The starting design is a nanobody against the MTH1187 family thiamine-binding protein of Ignisphaera aggregans.

Target: MAIILELKVIPIGTSTTSLSSYIARVVESIARKGYSYILGPMGTVIEINTLDEVSLIVEDVVKCMREQGVDRVLIHVYIDVRFDKDMKPLDKVKSVEEKLKV

Starting nanobody: EVQLVESGGGLVQPGGSLRLSCVGSGRVDFGRGAGWYRQAPGQEPEFLARIVGSGSIRYADSVKGRFTISRDLAKSTVYLQMDYLKPEDTAVYYCNAYDSERGDEAWGQGTQVTVSS

Co-folded model of the target and the binder:
């Protein structure tokens, strides 16, 4: 079974139009918990092993937003579950990223 | 009040093994998740291993195949078995776990592991 979570975090009512610092804290938390992820311009794709990890990731997002003084956040979660294989697409993207390094 | 206490660190020769323990007291919920991290002087903390509520386990690539996380929920304890230790594994090792009173993670004070010939 392979599970891909796509996460988009939209802080609401902030004093800045820049989202990068808010997203950085979320990505740091995800990385520190050992998830494989791809940070994209419209969201973050995360490989997960079990569905209980979805709630843990959402809780981390909420915590990160509150710590940064955000009073309201919109969280989009898209989950792709495949029962017929254990392929990890992020390993292939990671290999391409390594080949792009100077 | 939640407290986490690491133990089992020490001096070991390269290629040796150590088993770290992290005992929780108070409303620690190892059933939600627990993890191990390490920090060498002058470096950022490094994720090592995490076990979540379902029992799913993640390892950092640097320790996969050498380190094993486990937990004993009845004893409120999480373990890190470290095999084939290298000088690069020298660091202070920290556990973390969910603190059900705060709705957040709690951290231990750390235990020193030194790998040297």
């Amino acid at each position: 079974m392979a599970i891909i979570l796509e996460l988009k975090v939209i802080p609401i009512g902030t004093s800045t139009t820049s989202l990068s610092s808010y997203i950085a804290r979320v990505v740091e938390s995800i990385a520190r918990k050992g998830y494989s992820y791809i940070l994209g311009p419209m969201g973050t794709v995360i490989e997960i092993n079990t569905l209980d990890e979805v709630s843990l990731i959402v809780e981390d997002v909420v915590k990160c937003m509150r710590e940064q003084g955000v009073d309201r956040v919109l969280i989009h979660v898209y989950i792709d579950v495949r029962f017929d294989k254990d392929m990890k697409p992020l390993d292939k993207v990671k290999s391409v990223e390594e080949k792009l390094k100077v | 009040e939640v407290q986490l206490v690491e133990s089992g660190g020490g001096l070991v020769q390269p290629g040796g093994s150590l088993r770290l323990s992290c005992v929780g007291s108070g409303r620690v919920d190892f059933g939600r998740g627990a993890g191990w991290y390490r920090q060498a002087p002058g470096q950022e903390p490094e994720f090592l291993a995490r076990i979540v509520g379902s029992g799913s386990i993640r390892y950092a690539d640097s320790v996969k195949g050498r380190f094993t996380i486990s937990r004993d929920l009845a004893k409120s304890t999480v373990y890190l078995q470290m095999d084939y230790l290298k000088p690069e594994d020298t660091a202070v090792y920290y556990c973390n776990a969910y603190d059900s009173e705060r709705g957040d993670e709690a951290w231990g004070q750390g235990t020193q592991v030194t790998v040297s010939s």

Numbering is sequential along each chain, rather than following an antibody scheme. Structures and outcomes alike come from computation, and nothing here is measured in an assay.

The nanobody sits across helices and adjoining loops. Its framework Tyr37 and Phe47 rest on the target's Arg32–Gly34 stretch, while CDR2 meets target Tyr35 and the region from Glu47 to Leu56. Binder Arg32 in CDR1 pairs with target Glu59, and CDR3 reaches target Lys33 and Lys63. Each mutant is compared with the parent, the best design so far.

## Y98R+R102T

Binder Tyr98 and Arg102, both in CDR3, have no steady contact with the target. With these mutations, the predicted interface is plausibly more stable, and this mutant becomes the parent.

Arg98 forms salt bridges with target Glu59 and Asp60 and lies against Leu56, despite approaching the positive Lys33. Thr102 stays unengaged. A long cation suits this acidic helix face, making Arg98 the likelier contributor, though neither mutation is tested alone.

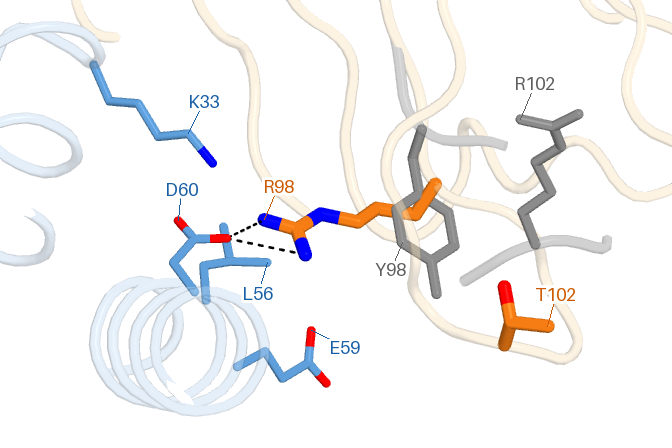
Y98R+R102T near target Lys33, Leu56, Glu59 and Asp60, with old side chains gray, new ones orange and target residues blue. Here and below, any dashes link polar atoms that lie close in one sampled model; some don't hold up in repeat predictions, and the text doesn't count them.

## S54Y

Binder Ser54 in CDR2 hydrogen-bonds to target Asp52, including through the backbone. Predicted binding after S54Y is tentatively reduced.

Tyr54 only grazes Asp52. The large ring probably cannot reproduce serine's close polar fit at the start of this helix.

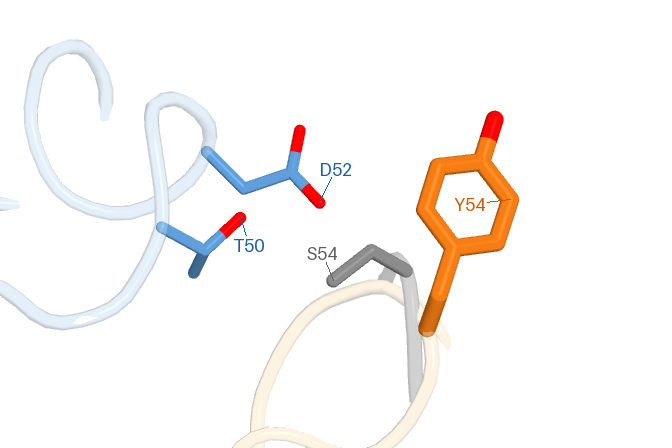
S54Y beside target Thr50 and Asp52.

## R50K

Binder Arg50 in CDR2 leans on target Lys33 and Tyr35, hydrogen-bonding to the former's backbone and to the latter. R50K registers as a possible loss of predicted affinity.

The mutant has no reliable pose to inspect. Lysine keeps the charge, so arginine's reach and multiple hydrogen-bond donors may be what matters.

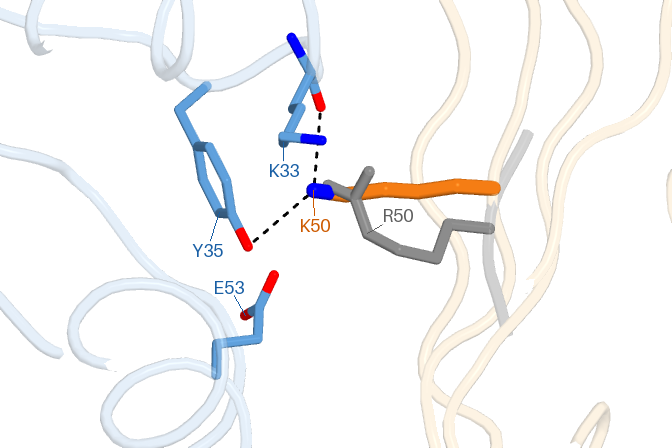
R50K with target Lys33, Tyr35 and Glu53.

## R58Y

Binder Arg58 in CDR2 packs against target Tyr35, hydrogen-bonds to the Glu47 backbone and forms a salt bridge with Glu53. According to the prediction, R58Y makes the binder far worse at holding the target.

No trustworthy pose emerges. Tyrosine could supply packing but cannot form the salt bridge, suggesting that arginine's combination of roles is hard to replace.

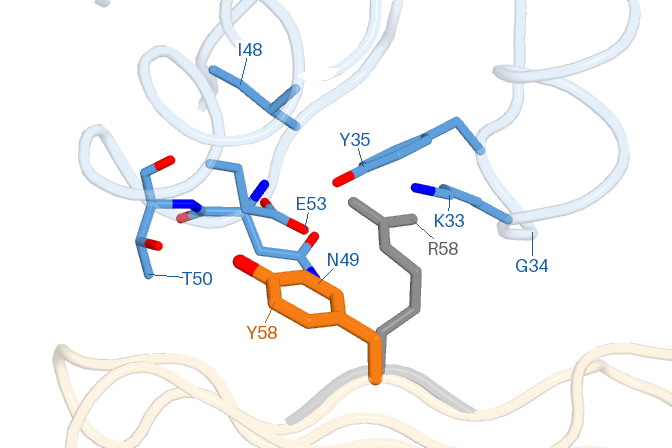
R58Y laid onto the parent's pose, with target Lys33, Gly34, Tyr35, Ile48, Asn49, Thr50 and Glu53.

## S56Y+R98S

Binder Ser56 in CDR2 rests on target Thr50, while Arg98 engages target Leu56, Glu59 and Asp60. With both mutated, modelled binding is likely to be much poorer.

The binder's placement becomes uncertain. Serine cannot keep Arg98's salt bridges, and tyrosine may crowd the target loop, but the effects cannot be separated.

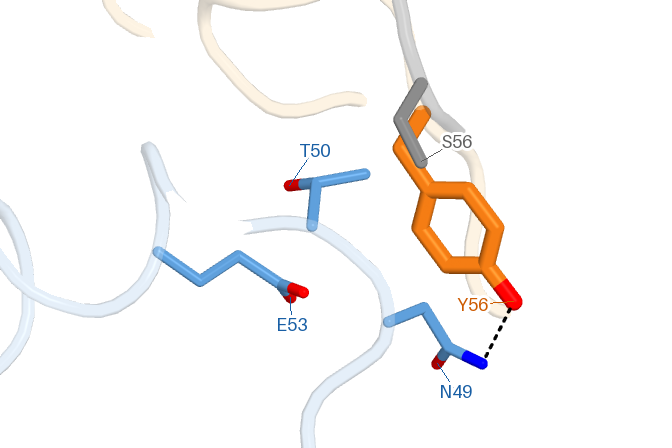
S56Y near target Asn49, Thr50 and Glu53.

## R32I

Binder Arg32 forms a salt bridge with target Glu59. The R32I mutant is predicted to bind about as well as the parent, which stays.

Ile32 makes no lasting contact. The lost bridge seems dispensable, perhaps because binder Arg98 also pairs with that glutamate.

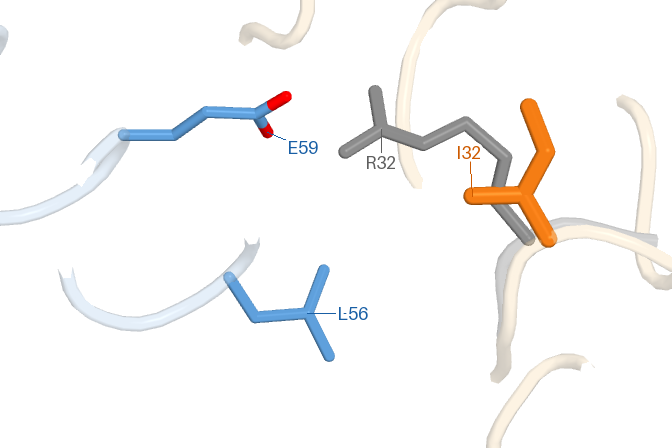
R32I with target Leu56 and Glu59.

## S54F

This mutation puts phenylalanine in place of binder Ser54, the hydrogen-bonding partner of target Asp52. The modelled interface is plausibly less stable.

The pose is too uncertain to read. As with tyrosine, a bulky, largely nonpolar ring seems ill suited to this polar spot.

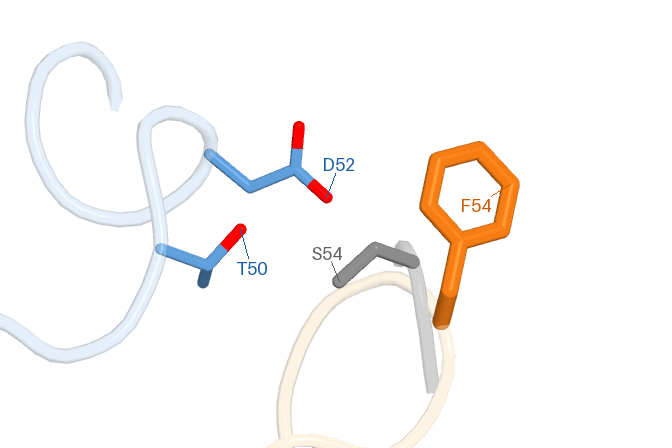
S54F beside target Thr50 and Asp52.

## S54G+R58I

Binder Ser54 bonds to target Asp52, and Arg58 spans target Tyr35, Glu47 and Glu53. Predicted binding after the double mutation is sharply reduced, though that remains tentative.

There is no dependable pose. Both replacements remove polar side chains. The result agrees with R58Y, but Gly54 may share the responsibility.

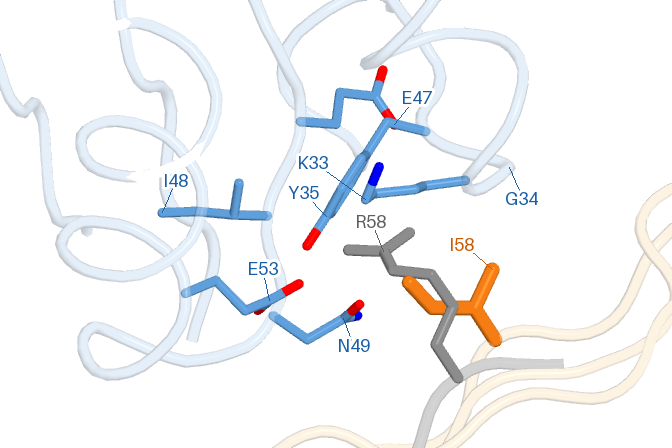
R58I amid target Lys33, Gly34, Tyr35, Glu47, Ile48, Asn49 and Glu53.

## S54H

Here histidine replaces binder Ser54 opposite target Asp52. The prediction suggests little change in affinity, and the parent is kept.

His54 only brushes Asp52, while binder Arg32 gains packing on target Leu56. Serine's hydrogen bonds are therefore apparently not essential. Histidine's smaller, more polar ring may be easier to accommodate, though the contacts do not settle why it fares better than tyrosine.

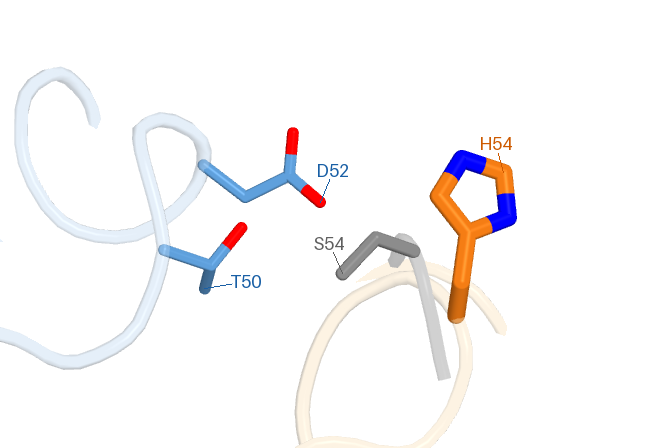
S54H beside target Thr50 and Asp52.

## S54D

S54D swaps binder Ser54 for an acid, right beside its hydrogen-bonding partner, target Asp52. According to the prediction, the binder is better at holding the target, and this mutant becomes the parent.

Asp54 keeps the backbone hydrogen bond to Asp52, adds one to target Thr50 and packs against both. This compact polar fit apparently outweighs the like charges and a lost salt bridge between binder Glu105 and target Lys63.

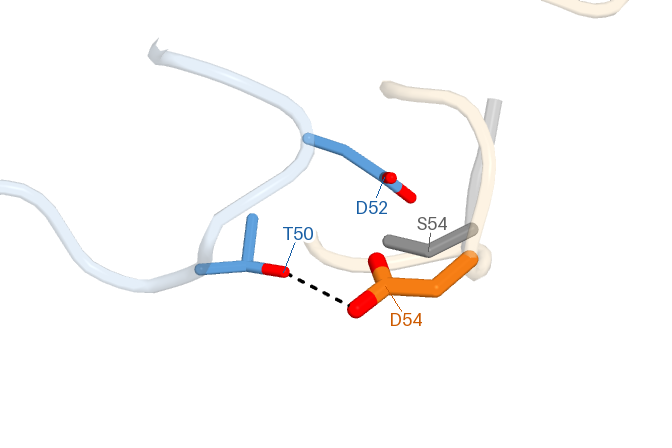
S54D beside target Thr50 and Asp52.

## D54P+D104S

Binder Asp54 grips target Thr50 and Asp52, while Asp104 in CDR3 lies against target Lys63 and pairs with Arg66. With these mutations, computed binding is likely to be far poorer.

Pro54 hardly reaches Asp52, and Ser104 hardly reaches Lys63. Proline lacks a backbone NH and serine lacks a charge, so either could explain the decline.

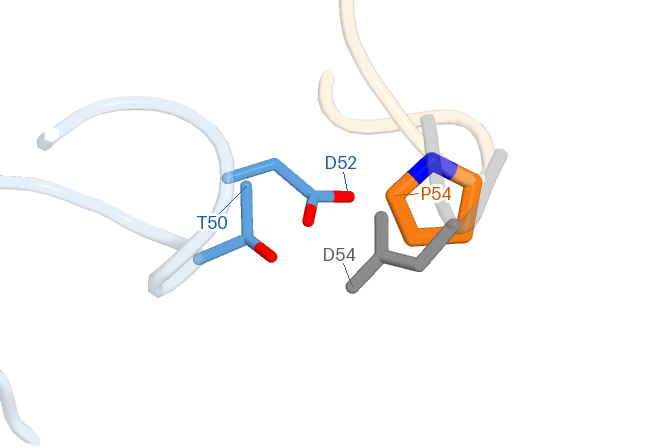
D54P beside target Thr50 and Asp52.

## G103D

Binder Gly103 in CDR3 just skims target Glu59. The G103D mutant is predicted to be a much weaker binder than the parent.

Asp103 presses against Glu59, and binder Arg32 and Arg98 both lose their salt bridges to it. Unlike Asp54, this acid gains no hydrogen bond to the target and seems to disrupt existing charge pairing.

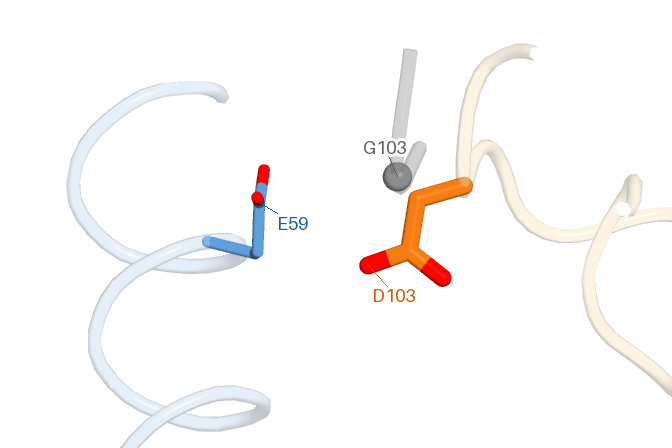
G103D next to target Glu59.

## R50Y+D54L

Binder Arg50 packs on target Lys33 and bonds to its backbone, and Asp54 engages target Thr50 and Asp52. After both mutations, the predicted interface is plausibly less stable.

Tyr50 keeps the packing but loses the hydrogen bond. Leu54 retains packing and the backbone bond with Asp52 but lets go of Thr50. Lost polar contacts at either site may be responsible.

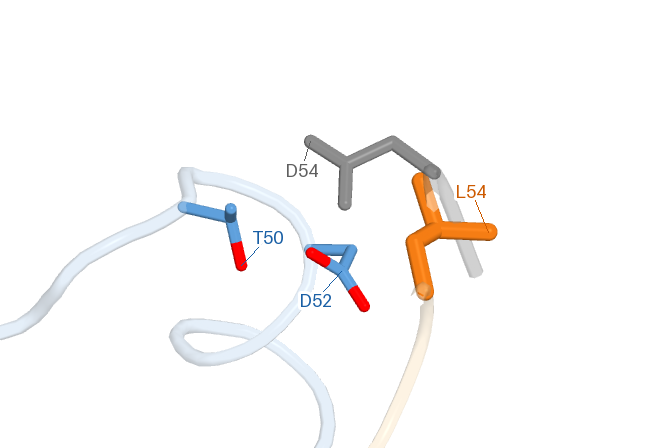
D54L beside target Thr50 and Asp52.

## G33A

Binder Gly33 in CDR1 has no steady target contact. Predicted binding after G33A is tentatively improved, and this mutant becomes the parent.

The new methyl group packs on target Leu56, with no other contacts changing. It probably fills a small hydrophobic gap, and alanine may also steady the loop.

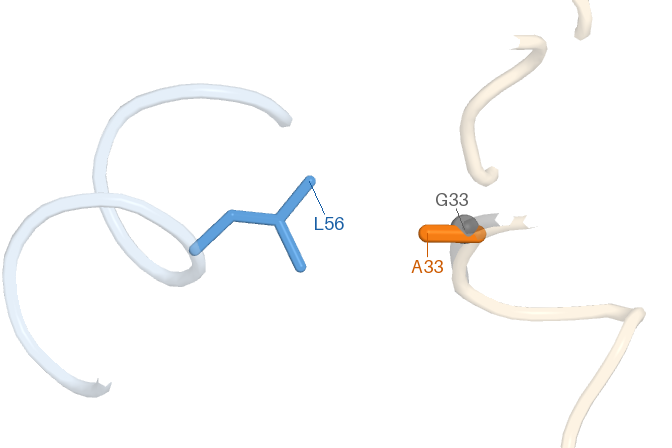
G33A next to target Leu56.

## I57T

Binder Ile57, on the CDR2 side, only grazes target Asn49. I57T appears neutral for predicted affinity, so the parent stays.

Thr57 has the same marginal contact, suggesting that this side chain contributes little to the interface.

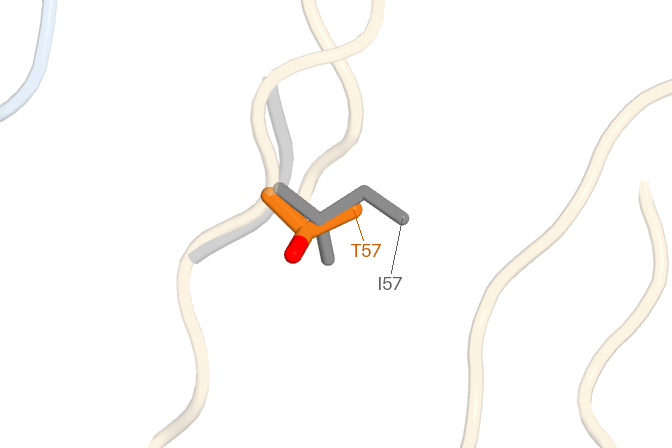
I57T, with no target residue close enough to be drawn.

## V52A+G53N

In CDR2, binder Val52 packs against target Asp52 and Leu56, and Gly53 sits just within reach of that aspartate. According to the prediction, the double mutant is far worse at holding the target.

Ala52 loses the packing, Asn53 moves against target Asp52, and binder Asp104 loses its bridge to target Arg66. A cavity, a strained turn or both could be the cause.

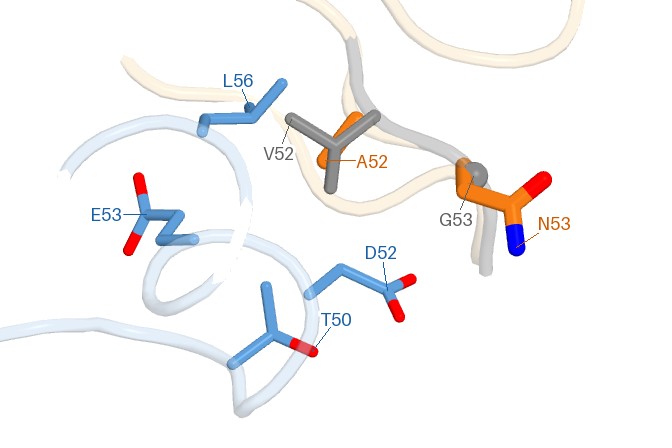
V52A+G53N with target Thr50, Asp52, Glu53 and Leu56.

## What the target wants

The best design overall carries G33A+S54D+Y98R+R102T. It is predicted to bind far better than the start, with moderate confidence in the modelled interface.

Final nanobody: EVQLVESGGGLVQPGGSLRLSCVGSGRVDFGRAAGWYRQAPGQEPEFLARIVGDGSIRYADSVKGRFTISRDLAKSTVYLQMDYLKPEDTAVYYCNARDSETGDEAWGQGTQVTVSS

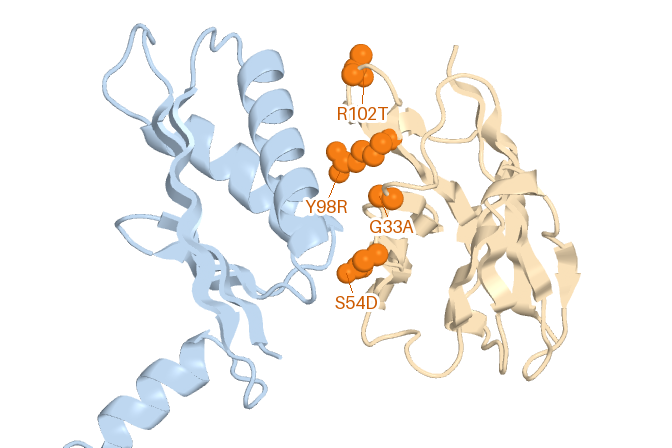
The final complex, with the target pale blue, the binder pale orange and side chains that differ from the start shown as orange spheres.

The predictions favor binder arginines at 58, facing target Tyr35 and Glu53, and at 50, bonding to the target Lys33 backbone. They also favor Arg98 against target Glu59 and Asp60, although that evidence comes from double mutants.

Around target Leu56, they favor compact hydrophobic packing from binder Ala33 and probably Val52. Binder position 54 does best with aspartate, a short hydrogen-bonding partner for target Thr50. Binder Phe47, Asp104 and Glu105 complete the interface, but their individual worth is untested, while positions 32 and 57 tolerate the substitutions tried.

The predictions argue against tyrosine or phenylalanine at binder position 54, lysine at 50, losing Arg58, and placing an acid at 103 beside target Glu59.